# Changes at the interface between a nanobody and a PTS EIIB type-1 domain-containing protein

The starting design is a nanobody that rests all three CDR loops against helices and adjoining loops of its target, a PTS EIIB type-1 domain-containing protein.

Target sequence: MLKALSRVFKMLTQVNPNLVQDVDTIINAIGGMENLVETGACATRLRLTLKDTSIVNQKALKAHGAHGVVIIDERHIQIIYGVKANTYSQEMEERRIKHI

Starting design: QVQLVESGGGLVQAEGSLRLSCLVSGDVSINNYMGWYRQAPGKQREFVARIYGDGTLDYADSVRGRFTISKDNSKKTLYLQMGSLQPEDTAVYYCRLLGLGIYWGQGTQVTVSS

This is the structural model for those sequences.
């Protein structure tokens, strides 16, 4: 029982190498961590508040799997990633907290 | 206390070349996003070239192939090598850095005569 629970906990907390690489790409394409003010997601969209959305490398996001990029205004952007959006948001928030 | 100071502007003939420099001082890394922008008389400021934290470069279509952005970390300096200059490149050129805030330099004038 305890060993089985420990293994499940380990699997749930293990960092996926593809996740790390994907989030590295997203963070660079938005202009770096310094541009990231707030993270969030809905069902299929990564929803970010940035200092400046005009510097976002939209081509890089699409080349790395985004189905679309929607600039809402000068500070708000949505990136359509499908079901991965929430996982990306969580990893990005972890990094944002450590960066502060 | 973060300061960006552009230099290297001036008057040059068409088809000529100039190298702009942007010296960064203060407590800020130049591994952040940096870019060059320009503003011609009567026009809005426009993007020219930029370098992202991982070294990825991006250029406005109007300057692609003629301009090269680069940086020297040891000198905390961003560069813009401008070649094949045309009268349409005449503008004040601004350096930009994204750190804890958004920082701009005061600009350097580039004038291209025919």

Numbering is sequential along each chain, not an antibody scheme. In CDR1, Y33 lies against target I55. In CDR2, R50 and Y52 hydrogen-bond to the backbone of target S54 and I55, respectively. Y52 also touches target G31 and N57, while D54 hydrogen-bonds to target N28. In CDR3, R96 forms a salt bridge with target D52, L98 meets target N35, and G99 and L100 make backbone hydrogen bonds to target K51.

All structures and outcomes are computed, not measured, and real binding may differ.

## R50I, T56Y and I102W

With R50I, T56Y and I102W, predicted affinity decreases sharply, and no reliable pose emerges. Isoleucine cannot replace the arginine's hydrogen bond to target S54, though either new aromatic ring could also interfere.

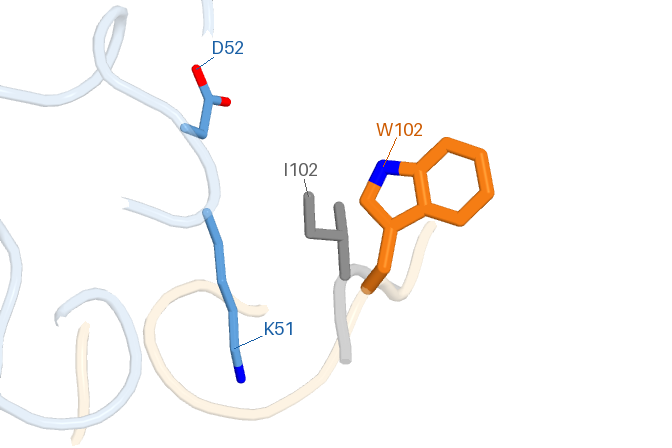
I102W, overlaid on the earlier pose near target K51 and D52, with the old side chain gray, the new one orange and target residues blue. These views use one predicted model apiece and draw its polar contacts as dashes; the text follows the consensus of the predictions, so the two can differ.

## G53S and L98S

G53S with L98S is computed to be highly unfavorable, leaving the binder's placement uncertain. A small, polar serine probably cannot reproduce leucine's packing against target N35, and losing glycine may strain CDR2.

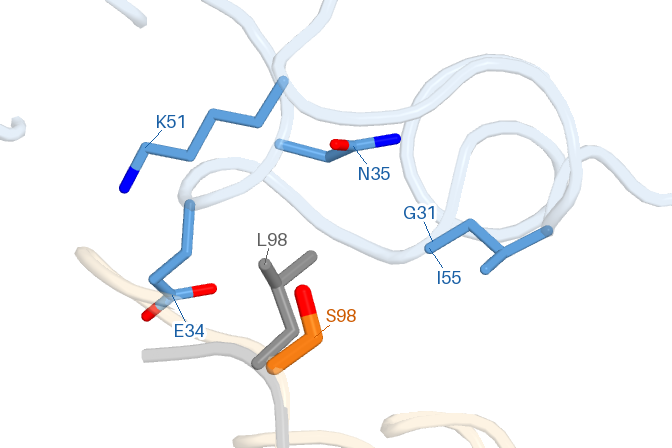
L98S, overlaid on the earlier pose, with target G31, E34, N35, K51 and I55.

## D54N and G101D

D54N and G101D are predicted to strengthen binding and are carried forward. N54 keeps the hydrogen bonds to target N28, and D101, like the glycine, only grazes target K51. Moving a negative charge nearer that lysine may help, but the contacts do not explain the gain.

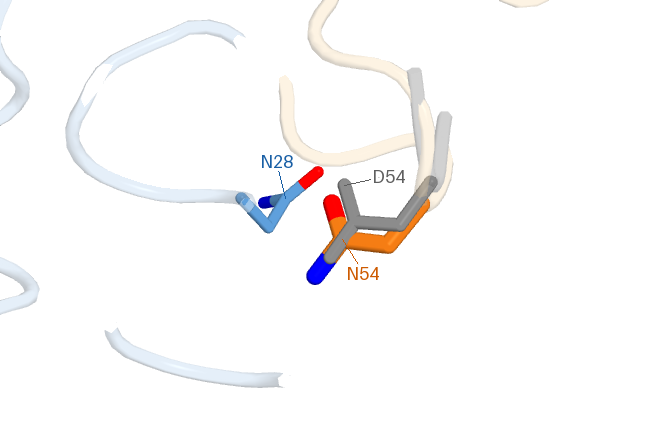
D54N beside target N28.

## G99Y and L100M

G99Y and L100M make the modelled interaction weaker than in the best design so far. Binder G99 skims target E34 and K51, whereas tyrosine skims only E34. M100 keeps the backbone hydrogen bond to target K51 and adds one to E34, so the loss has no evident cause.

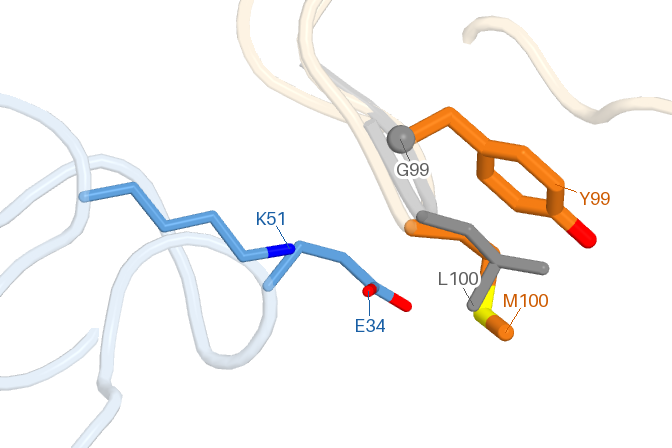
L100M and G99Y with target E34 and K51.

## L98I

L98I alone increases predicted affinity and is retained. Isoleucine preserves the contacts with target E34 and N35 and also reaches I55, suggesting that its branching better suits this nonpolar neighbor. Elsewhere, binder N32 now meets target E34, and G99 regains its backbone hydrogen bond to target K51.

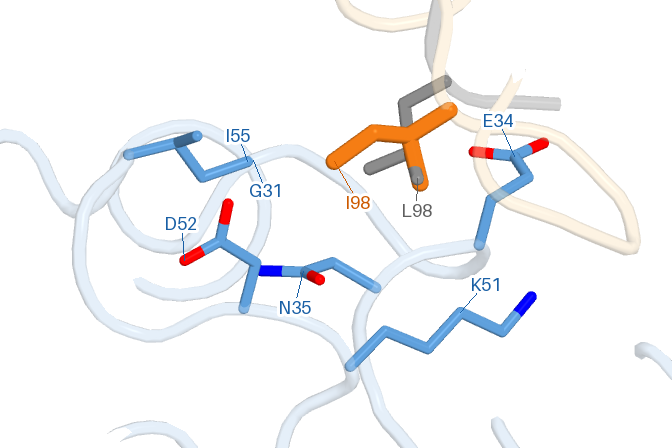
L98I among target G31, E34, N35, K51, D52 and I55.

## I98L and L100I

The reversal I98L, paired with L100I, is predicted to diminish binding greatly. Position 98 loses target I55 and binder N32 loses target E34, while I100 maintains the backbone bond to target K51. Undoing the previous gain probably explains part of the drop.

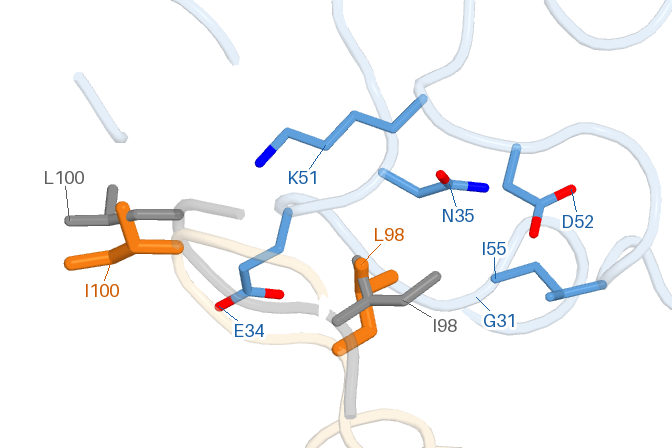
I98L and L100I with target G31, E34, N35, K51, D52 and I55.

## Y33V, G53N and G99W

Together, Y33V, G53N and G99W are computed to be unfavorable. The smaller V33 trades target I55 for G31, and N53 remains peripheral. W99 gains packing against target E34, as does I102 against target K51, but binder Y52 and I98 lose target G31 and E34, respectively. The new packing apparently does not compensate.

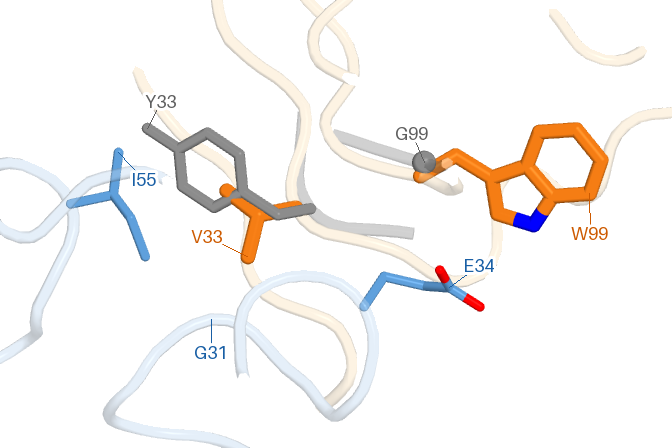
G99W and Y33V with target G31, E34 and I55.

## N32G, Y33F and N54T

The design carrying N32G, Y33F and N54T has a much weaker modelled interaction. G32 gives up most contact with target E34, while F33 still lies against target I55. T54 hydrogen-bonds to target N28 but lacks the earlier backbone bond. These losses, or the missing tyrosine hydroxyl, could be responsible.

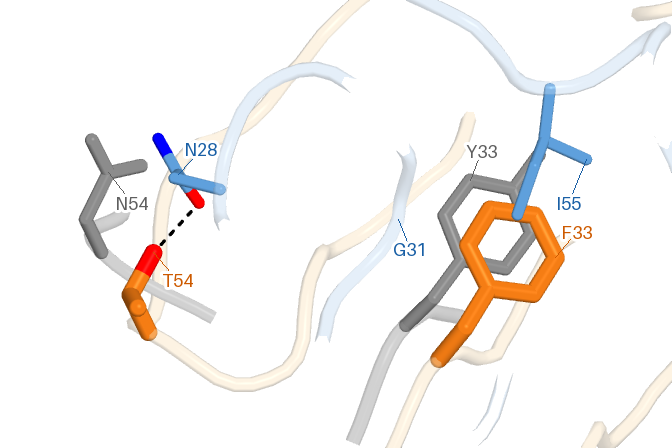
Y33F and N54T with target N28, G31 and I55.

## G53I, I98V and I102L

After G53I, I98V and I102L, predicted affinity decreases steeply and the pose shifts. Both the shorter V98 and binder N32 lose target E34, which may outweigh the closer contact of L102 with target K51. Position 53 still only brushes target N28.

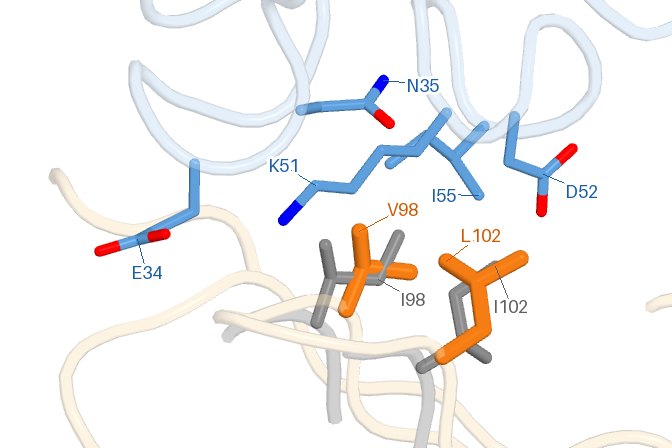
I98V and I102L with target E34, N35, K51, D52 and I55.

## R50K, Y52P and G99E

R50K, Y52P and G99E are predicted to weaken binding severely, with no dependable pose. In the best design so far, binder Y52 touches target G31 and N57 and hydrogen-bonds to the backbone of I55 and N57. Proline lacks both the aromatic ring and the hydroxyl, making it a plausible contributor.

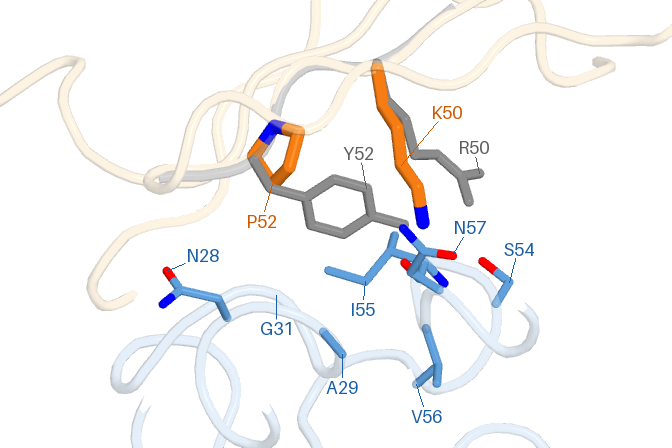
Y52P and R50K, overlaid on the earlier pose, with target N28, A29, G31 and S54 through N57.

## R50V and Y52H

Combining R50V with Y52H makes the modelled interaction far weaker and the pose uncertain. Histidine is aromatic but may be too short to reach the target backbone as tyrosine does. Valine also removes a charged side chain lying near target S54 and I55.

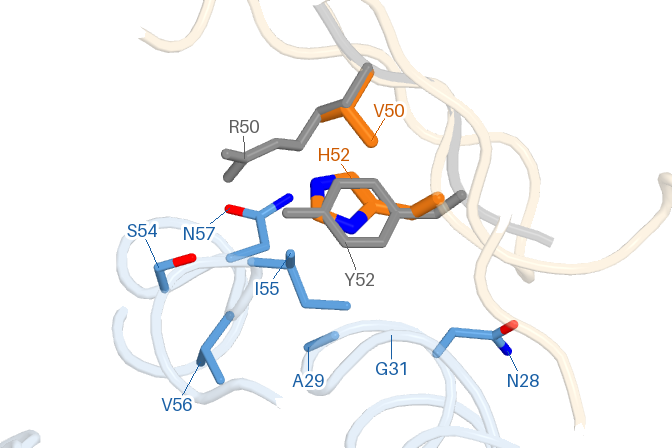
Y52H and R50V, overlaid on the earlier pose, with target N28, A29, G31 and S54 through N57.

## Y52W and I98L

Y52W with I98L is computed to be strongly unfavorable, and the binder cannot be placed reliably. Tryptophan is bulkier than tyrosine and has no hydroxyl. However, leucine is already the poorer option at 98, so the changes may share the cost.

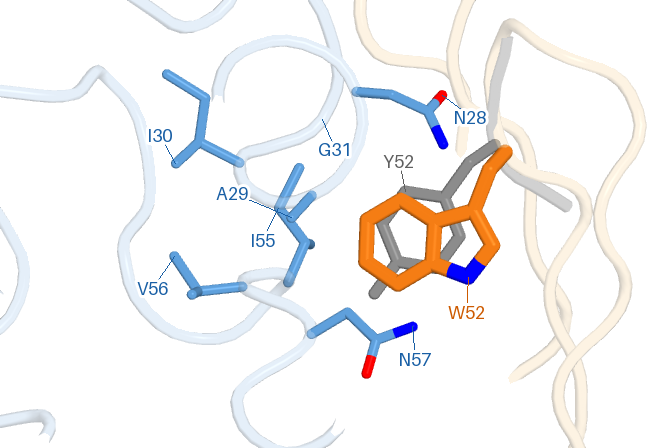
Y52W with target N28 through G31 and I55 through N57.

## Y52N and G99Y

Y52N and G99Y bring a large decrease in predicted affinity, again without a settled pose. Asparagine can hydrogen-bond but probably cannot span target G31 and N57. Tyrosine at 99 may also restrict the backbone that bonds to target K51.

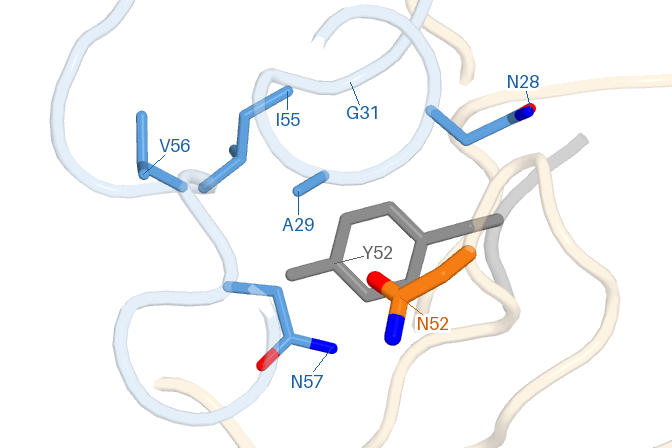
Y52N, overlaid on the earlier pose, with target N28, A29, G31 and I55 through N57.

## I30L, Y52L and N54D

I30L, Y52L and N54D are predicted to diminish binding substantially, and the pose is unresolved. Leucine cannot supply the tyrosine's side-chain hydrogen bonds, and D54 returns a charge beside target N28. Binder I30 has no consistent target contact to lose.

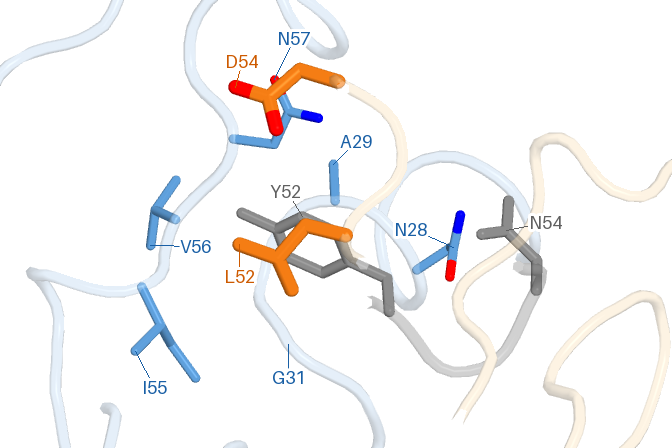
Y52L and N54D with target N28, A29, G31 and I55 through N57.

## N32K

With N32K alone, the modelled interaction gets weaker. Lysine keeps the packing against target E34 and adds a salt bridge to it, so the contacts do not account for the result. In general, a surface salt bridge need not repay the cost of shedding water.

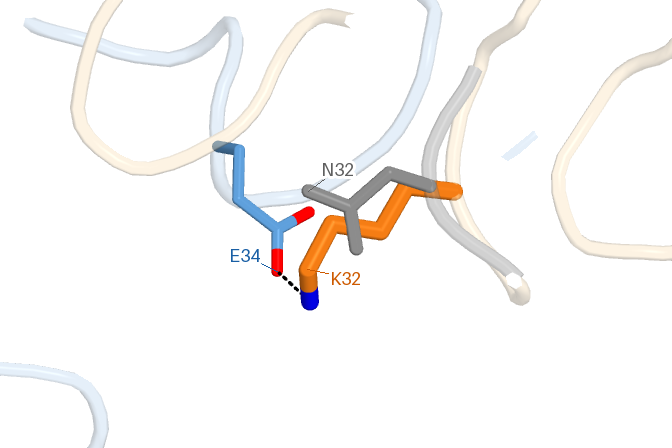
N32K beside target E34.

## Y33K

Y33K is predicted to weaken binding greatly and yields no trustworthy pose. A flexible, charged chain replaces the ring lying against target I55, which suggests that this spot prefers a broad, nonpolar partner.

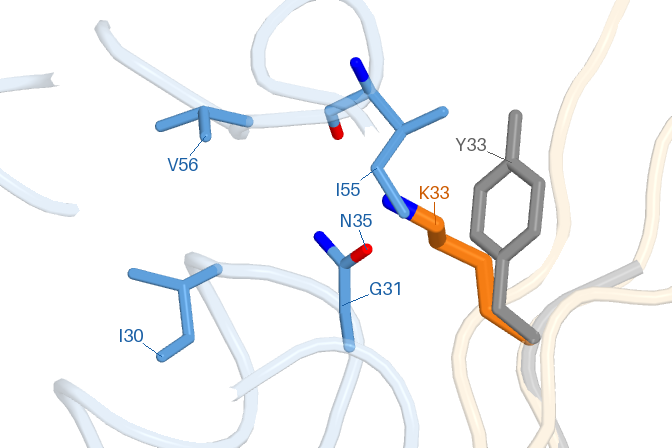
Y33K, overlaid on the earlier pose, with target I30, G31, N35, I55 and V56.

## N32K, T56V and L100Y

N32K, T56V and L100Y are predicted to boost binding over the best design so far, and all are kept. K32 again forms a salt bridge with target E34, V56 remains at the edge of target N57, and Y100 preserves the backbone bond to target K51. Binder I98 loses target N35. Since N32K alone is unfavorable, the gain presumably depends on one or both accompanying changes, although the contacts do not show how.

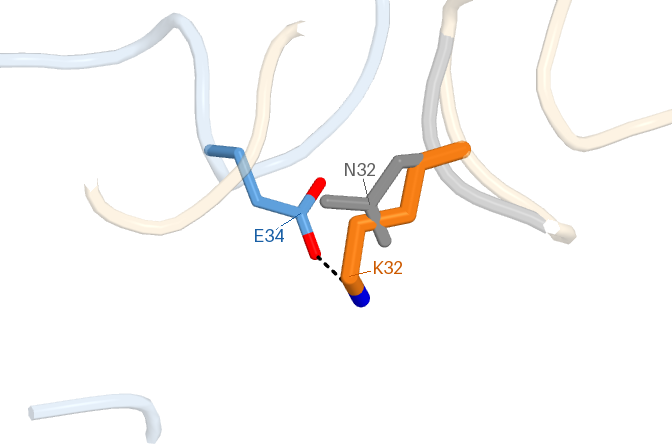
N32K in the three-change design, beside target E34.

## The final design and what the target favors

The best design overall carries N32K, D54N, T56V, L98I, L100Y and G101D. Its predicted affinity is far above that of the start, and its interface is modelled with confidence.

Final design: QVQLVESGGGLVQAEGSLRLSCLVSGDVSINKYMGWYRQAPGKQREFVARIYGNGVLDYADSVRGRFTISKDNSKKTLYLQMGSLQPEDTAVYYCRLIGYDIYWGQGTQVTVSS

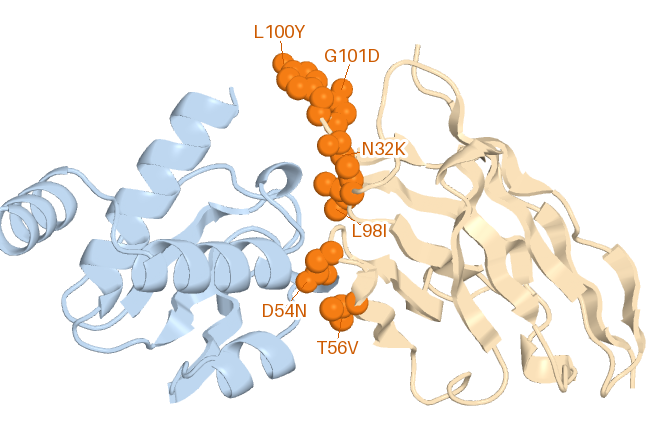
The final complex, with the target pale blue, the binder pale orange and side chains that differ from the start as orange spheres.

The predictions favor a binder that surrounds target I55 with an aromatic ring at 33, isoleucine at 98, and arginine at 50 and tyrosine at 52 hydrogen-bonding to the target backbone. Around this center, the favored design has asparagine at 54 against target N28, packing from 32 and 98 against target E34, and backbone bonds from 99 and 100 to target K51. Binder R96 pairs with target D52, although no change tests its importance.

The predictions argue against lysine at 33 and leucine in place of isoleucine at 98. Replacing binder R50, Y52, G53 or G99 is also consistently unfavorable, though always alongside other changes. Lysine at 32 is favored only in the company of V56 and Y100, so an added salt bridge is not by itself a reason to expect stronger binding.